# Mutating a nanobody against an HMA domain

The target is a heavy-metal-associated (HMA) domain-containing protein from Mycoplasmatota. The binding site covers the faces of two helices and their neighbouring loops, and the binder is a 123-residue nanobody.

Target sequence: MDMEKHMSIKGITCAGCLNRIDQGLKALGVFKFDYDFVNHDALIFYDDEDTSIDEIIKTINDMGYEANSI

Starting nanobody: QVQLVESGGGLVQAGGSLRLSCAASESISNFLFMGWFRQAPGPEREFVATILIISGSPYYRNSVKGRFTISRDNAKNTVYLQMNNMKPEDTAVYYCAALPDSEYSSSDDYWYWGQGTQVTVSS

Folding the sequences together gives this model.
Amino acid sequence: MDMEKHMSIKGITCAGCLNRIDQGLKALGVFKFDYDFVNHDALIFYDDEDTSIDEIIKTINDMGYEANSI
Amino acid sequence: QVQLVESGGGLVQAGGSLRLSCAASESISNFLFMGWFRQAPGPEREFVATILIISGSPYYRNSVKGRFTISRDNAKNTVYLQMNNMKPEDTAVYYCAALPDSEYSSSDDYWYWGQGTQVTVSS
Repeated sequence: MDMEKHMSIKGITCAGCLNRIDQGLKALGVFKFDYDFVNHDALIFYDDEDTSIDEIIKTINDMGYEANSI
Repeated sequence: QVQLVESGGGLVQAGGSLRLSCAASESISNFLFMGWFRQAPGPEREFVATILIISGSPYYRNSVKGRFTISRDNAKNTVYLQMNNMKPEDTAVYYCAALPDSEYSSSDDYWYWGQGTQVTVSS
């Protein structure tokens, strides 16, 4: 089932960081990533048969950023 | 230009095992992620397994957890997918994929893809 989840992501210090996260999340089957620069919030679209919100958060943290559920 | 060459595909009976290999034309330490996607007839490519290169952390599609194992050999610039207890639903073309680790990458053409190797699981 397609899921839509909201999270905060901190530690983004350059334009390339968003692309790095966006492309890295595709490595887990995430198919859309929308980031709000003002609020440091993200909207994540994924299939729960591919991955979970916990795996997505873990991946972003493993990449060196700080992701938390909202 | 990175080249990825898959091998190890073929026909296997249900419950059997196959091991896929993907050799890269350059050091895999240059990538952020490397791994495997698959495509059955019809639908889009689906995530199977990837590894975050700097940490070695593996990530798996839920339906393959406990059956498939991704690993790497940095000296050979190769990533492996060990597929055990295979099921007919695993039948697909398996593609090796690699994501360069570049904070300056454009959003276009960021993943490198192999040509694919057919895996068929007979019941």

Numbering runs sequentially along each chain, not by an antibody convention. The site includes the target's exposed A27 and L28, with R20 and Q23 earlier on the same helix and K58, T59 and D62 on the other.

All structures and outcomes here are computed, not measured, so the predicted effects on binding may be mistaken. Each mutant is built on the best design so far, the incumbent, and compared with it. Mutations are always in the binder.

## S106→W

S106, in CDR3, has no stable contact with the target. With tryptophan there, the modelled interface is essentially unchanged, and the incumbent stays. W106 finds no lasting partner either, although the binder's W111 gains a hydrogen bond to target Q23. Extra bulk probably offers little where it does not meet the target.

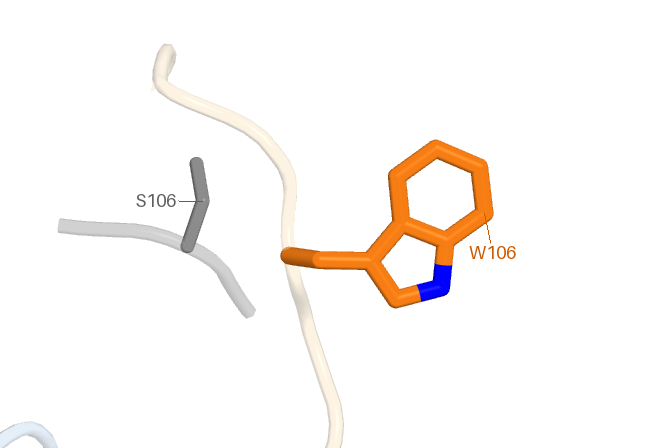
S106→W, with the old binder laid onto the new pose, the old side chain gray and the new one orange; target residues, blue in these close-ups, are too distant to appear. The close-ups each come from a single predicted structure, whose polar contacts are dashed; the text goes by what most predictions agree on, which may be fewer bonds.

## T50→L

T50, in CDR2, rests against target A27 and hydrogen-bonds to its backbone. The modelled interface deteriorates with leucine, and the mutant has no reliable pose. Leucine is larger and lacks a hydroxyl, so it probably crowds this spot while giving up the bond.

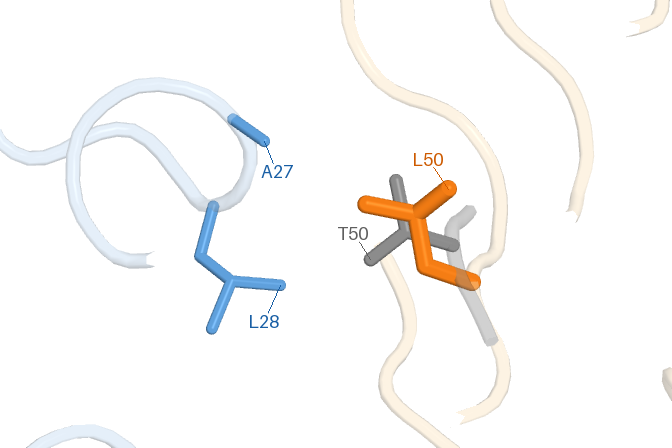
T50→L beside target A27 and L28.

## S57→H/L99→S/W111→I

S57, in CDR2, only grazes target K58 and D62. In CDR3, L99 lies against target Q23 and W111 against target A27. Changing all three makes the modelled interface deteriorate sharply, with no trustworthy placement of the binder. Shrinking the CDR3 side chains could strip cover from the helix, but no single mutation can be blamed.

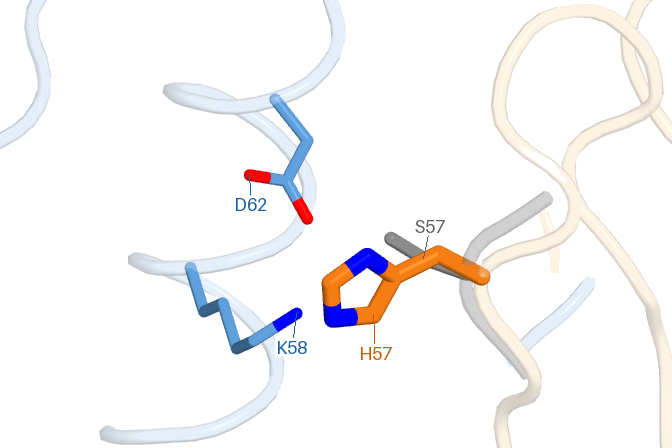
S57→H near target K58 and D62, with the mutant laid onto the earlier design's pose.

## S57→A

Here S57, with its glancing approach to target K58 and D62, changes alone. The modelled interface holds level, and the incumbent is kept. Alanine brushes the same residues, suggesting that the serine hydroxyl contributes little in this design.

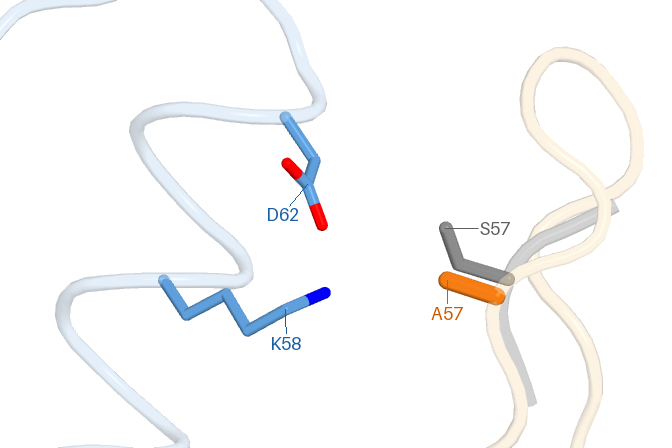
S57→A near target K58 and D62.

## L32→S

L32, in CDR1, nestles against target R20 and M63. Serine causes the modelled interface to deteriorate, leaving the pose uncertain. Leucine can cover both methionine and the hydrocarbon stem of arginine, which a small polar side chain probably cannot.

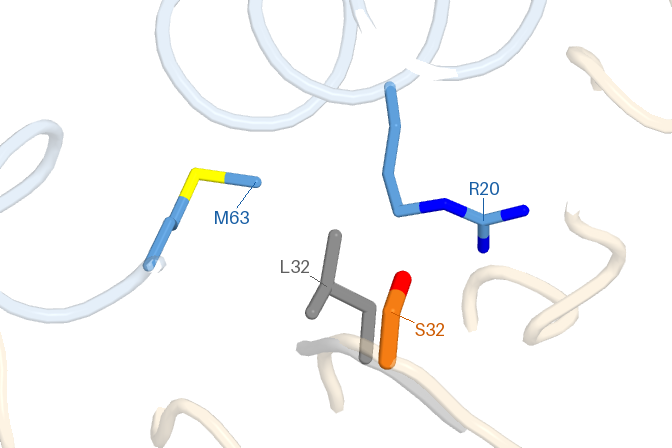
L32→S with target R20 and M63.

## D109→N

D109, in CDR3, makes no persistent target contact. With asparagine the modelled interface improves greatly, and this mutant becomes the incumbent.

The backbone of N109 now hydrogen-bonds to target N19. Elsewhere, binder W111 bonds to the backbone of target Q23, and binder E103 settles against target R20. Binder Y59 switches its hydrogen bond from target D62 to T59, while binder K65 loses its salt bridge to target E55. Because the new bond at 109 uses the backbone, the benefit may be indirect: removing the charge while keeping the shape could let CDR3 sit better.

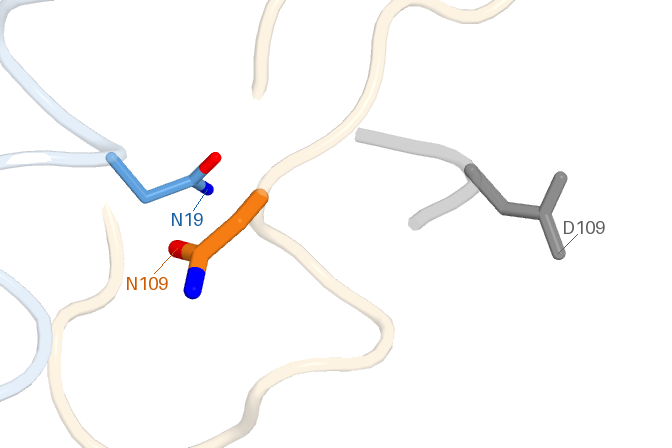
D109→N beside target N19, with the old binder laid onto the new pose.

## F33→M/Y59→I/D101→W

F33, in CDR1, covers target G24, A27 and L28. Y59, in CDR2, touches target L28 and hydrogen-bonds to target T59, while D101, in CDR3, forms a salt bridge with target R20. The modelled interface deteriorates severely, and no dependable pose emerges. The losses of aromatic packing, a hydroxyl and a paired charge could each contribute.

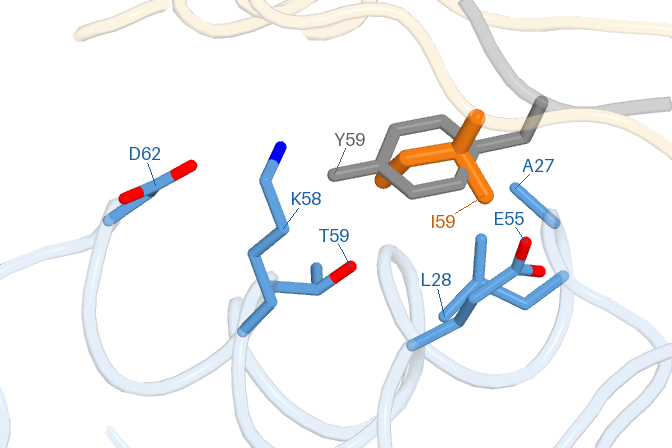
Y59→I with target A27, L28, E55, K58, T59 and D62.

## T50→S/I54→V/E103→R

T50 contacts target A27 and bonds to its backbone, I54 in CDR2 skims target D62, and E103 lies against target R20 while hydrogen-bonding to target Y65. This combination brings a large deterioration in the modelled interface.

S50 preserves the threonine's contacts, and V54 has no lasting contact. R103 bonds to the backbone of target M63 but presses its positive charge close to target R20. Binder K65 regains its salt bridge, while binder F33 loses target L28. Repulsion between the arginines is a plausible cause, though it is not tested alone.

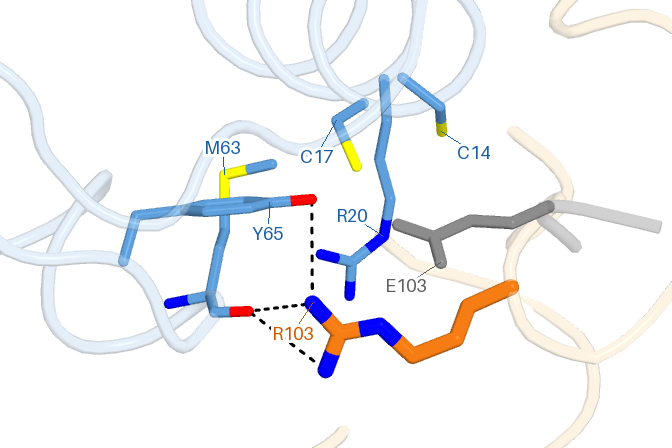
E103→R among target C14, C17, R20, M63 and Y65.

## S57→E/Y59→N/N109→K

In the incumbent, S57 hydrogen-bonds to target K58, Y59 contacts target L28 and T59, and the N109 backbone bonds to target N19. The modelled interface deteriorates when all three change.

E57 forms a salt bridge with target K58, and K109 keeps the backbone bond while leaning on target N19. Binder K65, Y110 and W111 also gain contacts. However, N59 touches target L28 without bonding to T59, and binder F33 loses target L28. Those losses may outweigh the gains, so added contacts need not mean a better design.

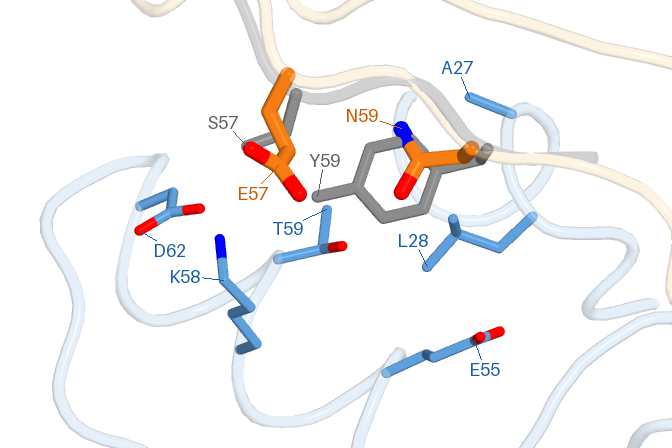
Y59→N and S57→E with target A27, L28, E55, K58, T59 and D62.

## F33→L

F33 spreads its ring over target G24, A27 and L28. Although leucine is also hydrophobic, the modelled interface deteriorates drastically and the binder's position becomes uncertain. Glycine and alanine leave a shallow patch on the helix, which a flat ring probably fills better than an aliphatic side chain.

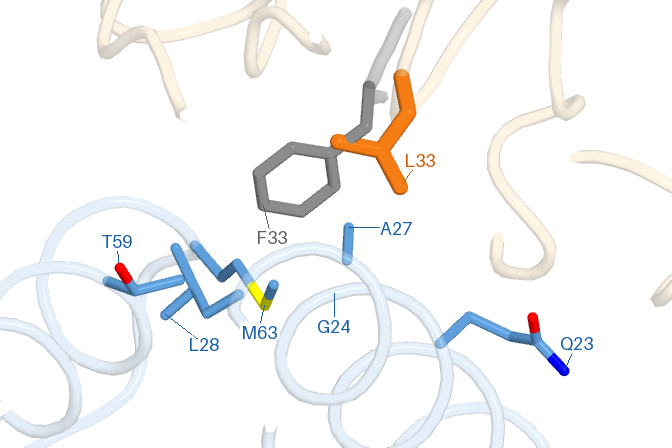
F33→L with target Q23, G24, A27, L28, T59 and M63.

## Y104→S

Y104, in CDR3, has no consistent partner on the target. Serine improves the modelled interface, so it joins N109 in a new incumbent. S104 just grazes target G16, and binder Y110 comes to rest on target Q23. These modest contacts do not fully explain the gain; a small residue may let the loop settle more closely.

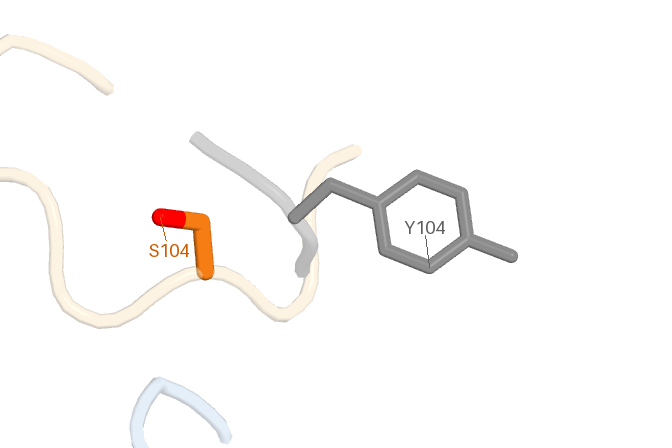
Y104→S, with no target residue near enough to be drawn.

## D101→Y/S102→N/E103→R

D101 and E103 both form salt bridges with target R20 in the incumbent, and S102 brushes it. E103 also touches target C14 and makes a backbone-to-backbone hydrogen bond with target G16. The modelled interface deteriorates steeply, leaving no credible pose. Removing the acids around target R20 and adding a positive charge is a likely explanation, though the individual effects cannot be separated.

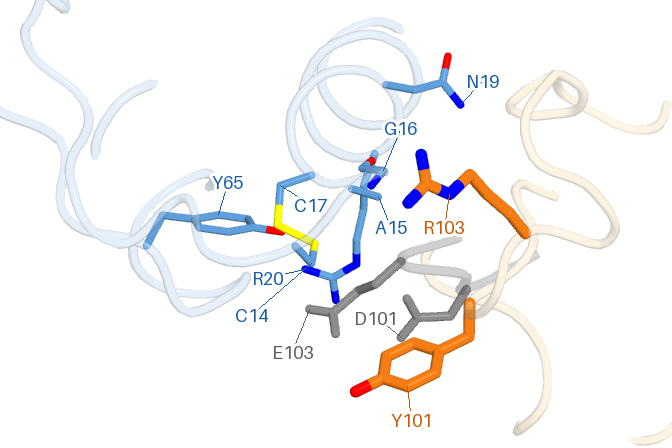
E103→R and D101→Y with target C14, A15, G16, C17, N19, R20 and Y65, the mutant laid onto the earlier design's pose.

## L52→I

L52, in CDR2, sits against target D62. Its isomer isoleucine makes the modelled interface deteriorate dramatically, and the pose cannot be established. Isoleucine branches closer to the backbone, which may spoil a snug fit or disturb the loop. Shape seems to matter here even when size is conserved.

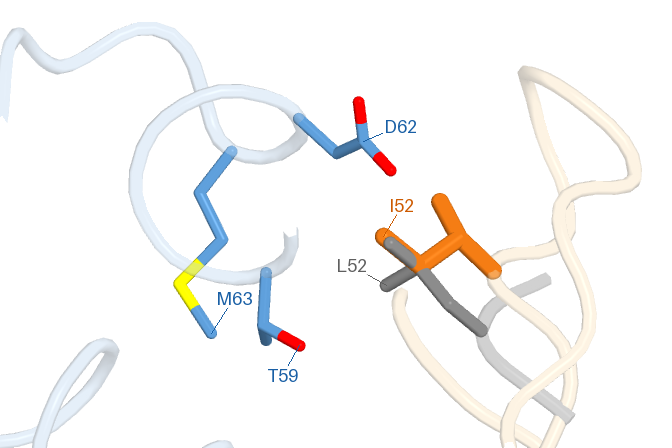
L52→I beside target T59, D62 and M63.

## W111→N

W111 lies across target K26 and A27 and hydrogen-bonds to the backbone of target Q23. A major deterioration of the modelled interface follows, with no reliable pose. Tryptophan combines a broad nonpolar face with a hydrogen-bond donor. Asparagine can donate too, but probably lacks the reach and surface.

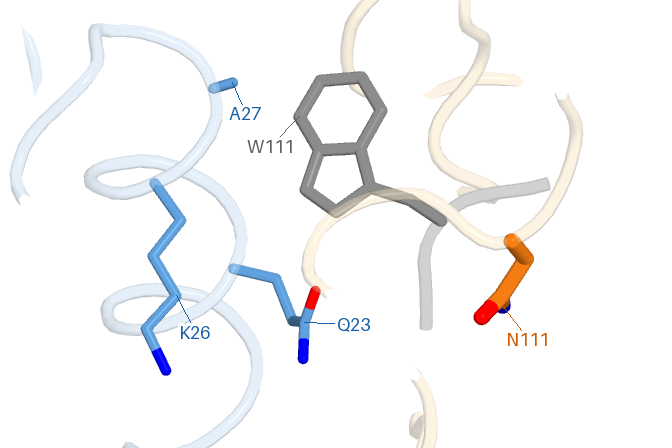
W111→N with target Q23, K26 and A27.

## Y59→T

Y59 rests on target L28 and hydrogen-bonds to target T59. With threonine, the modelled interface deteriorates heavily.

The new residue still touches target L28 but loses the hydrogen bond. Binder F33 also loses target L28, and framework F47 loses target G29 and D50, while binder S57 gains a bond to target D62. Tyrosine's long ring probably both positions its hydroxyl and supports the neighbouring packing, consistent with the earlier mutants carrying isoleucine or asparagine here.

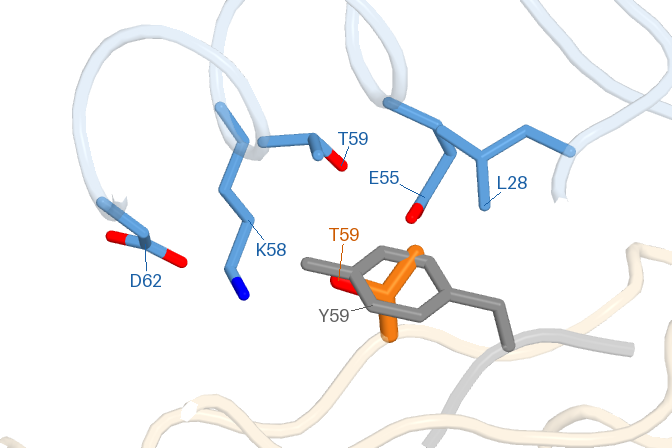
Y59→T with target L28, E55, K58, T59 and D62.

## N109→Y

N109 bonds through its backbone to target N19. Tyrosine makes the modelled interface deteriorate. Its ring contacts target N19, R20 and Q23, but the backbone bond disappears, as does the salt bridge from binder E103 to target R20. The bulk may displace CDR3, so being uncharged is apparently not enough at this position.

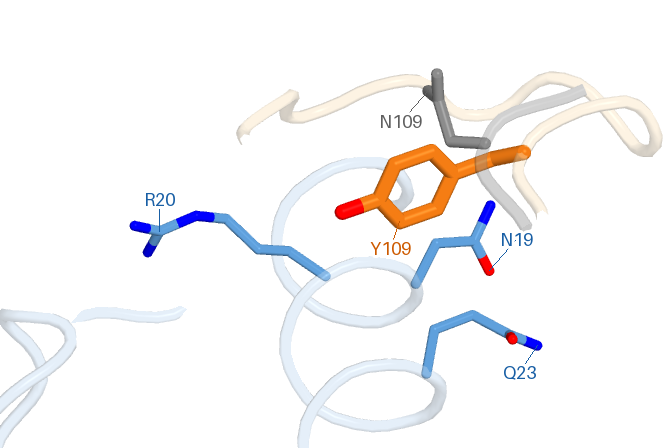
N109→Y with target N19, R20 and Q23.

## S104→E

S104 only skims target G16. The modelled interface deteriorates with glutamate, which grazes target G16 and N19 without finding a charged partner. Such light contacts explain little, but both glutamate and tyrosine fare worse than serine, suggesting a preference for a small side chain.

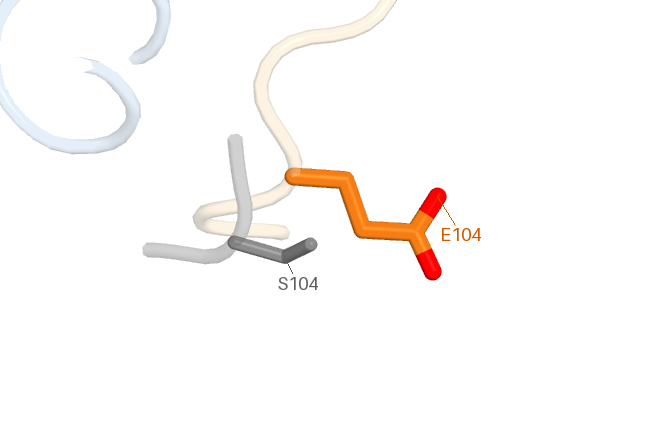
S104→E, with no target residue close enough to appear.

## S57→D/E103→H/Y110→R

S57 hydrogen-bonds to target K58, and Y110 rests on target Q23. E103 contacts target C14, bonds backbone to backbone with target G16 and forms a salt bridge with target R20. The modelled interface improves, and this mutant takes over as incumbent.

D57 makes a salt bridge with target K58, despite lying near the like charge of target D62. H103 keeps the packing and backbone bond, exchanging the salt bridge for a hydrogen bond to target R20. R110 only brushes target Q23. Histidine, usually neutral, may avoid the repulsion suspected for arginine, but none of these mutations can be credited individually.

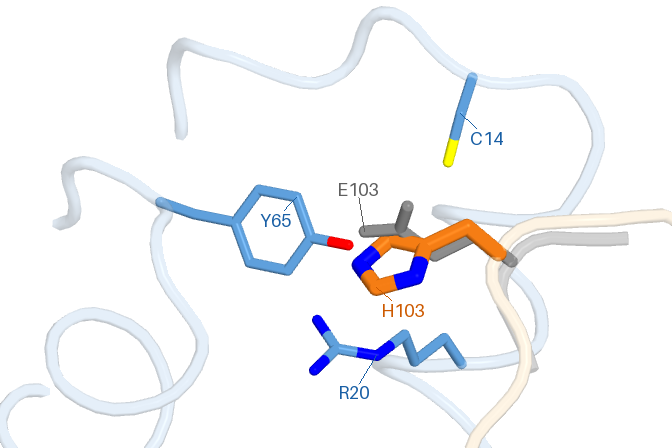
E103→H with target C14, R20 and Y65.

## The resulting design

The best design overall carries S57→D/E103→H/Y104→S/D109→N/Y110→R. Its modelled interface is confidently placed and greatly improved over the start.

Final nanobody: QVQLVESGGGLVQAGGSLRLSCAASESISNFLFMGWFRQAPGPEREFVATILIISGDPYYRNSVKGRFTISRDNAKNTVYLQMNNMKPEDTAVYYCAALPDSHSSSSDNRWYWGQGTQVTVSS

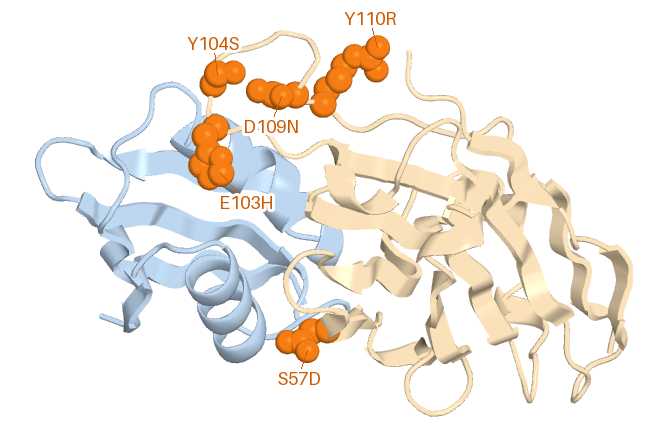
The whole final complex, with the target pale blue, the binder pale orange and the side chains that differ from the start shown as orange spheres.

## What this target wants from a binder

The predictions favor aromatic cover around target A27 and L28. The binder's F33 supplies a flat ring, while Y59 and W111 combine packing with hydrogen bonds. Smaller replacements at each are predicted to be very costly. Binder position 50 seems to suit a small hydroxyl-bearing side chain, and leucine is favored at 32, against target R20 and M63, and at 52, against target D62. Framework F47, R61, N62 and K65 extend the modelled interface but were never mutated.

Near target R20, the predictions favor keeping binder D101 and placing histidine or glutamate at 103, with arginine best avoided, although these positions changed only in combinations. Binder position 57 is more tolerant and can pair an acid with target K58.

Finally, the predictions favor compact, uncharged residues at the edge of CDR3: serine at 104 and asparagine at 109, where the backbone bonds to target N19. Acids and bulky rings are disfavored at both positions, probably because they interfere with how the loop meets the target.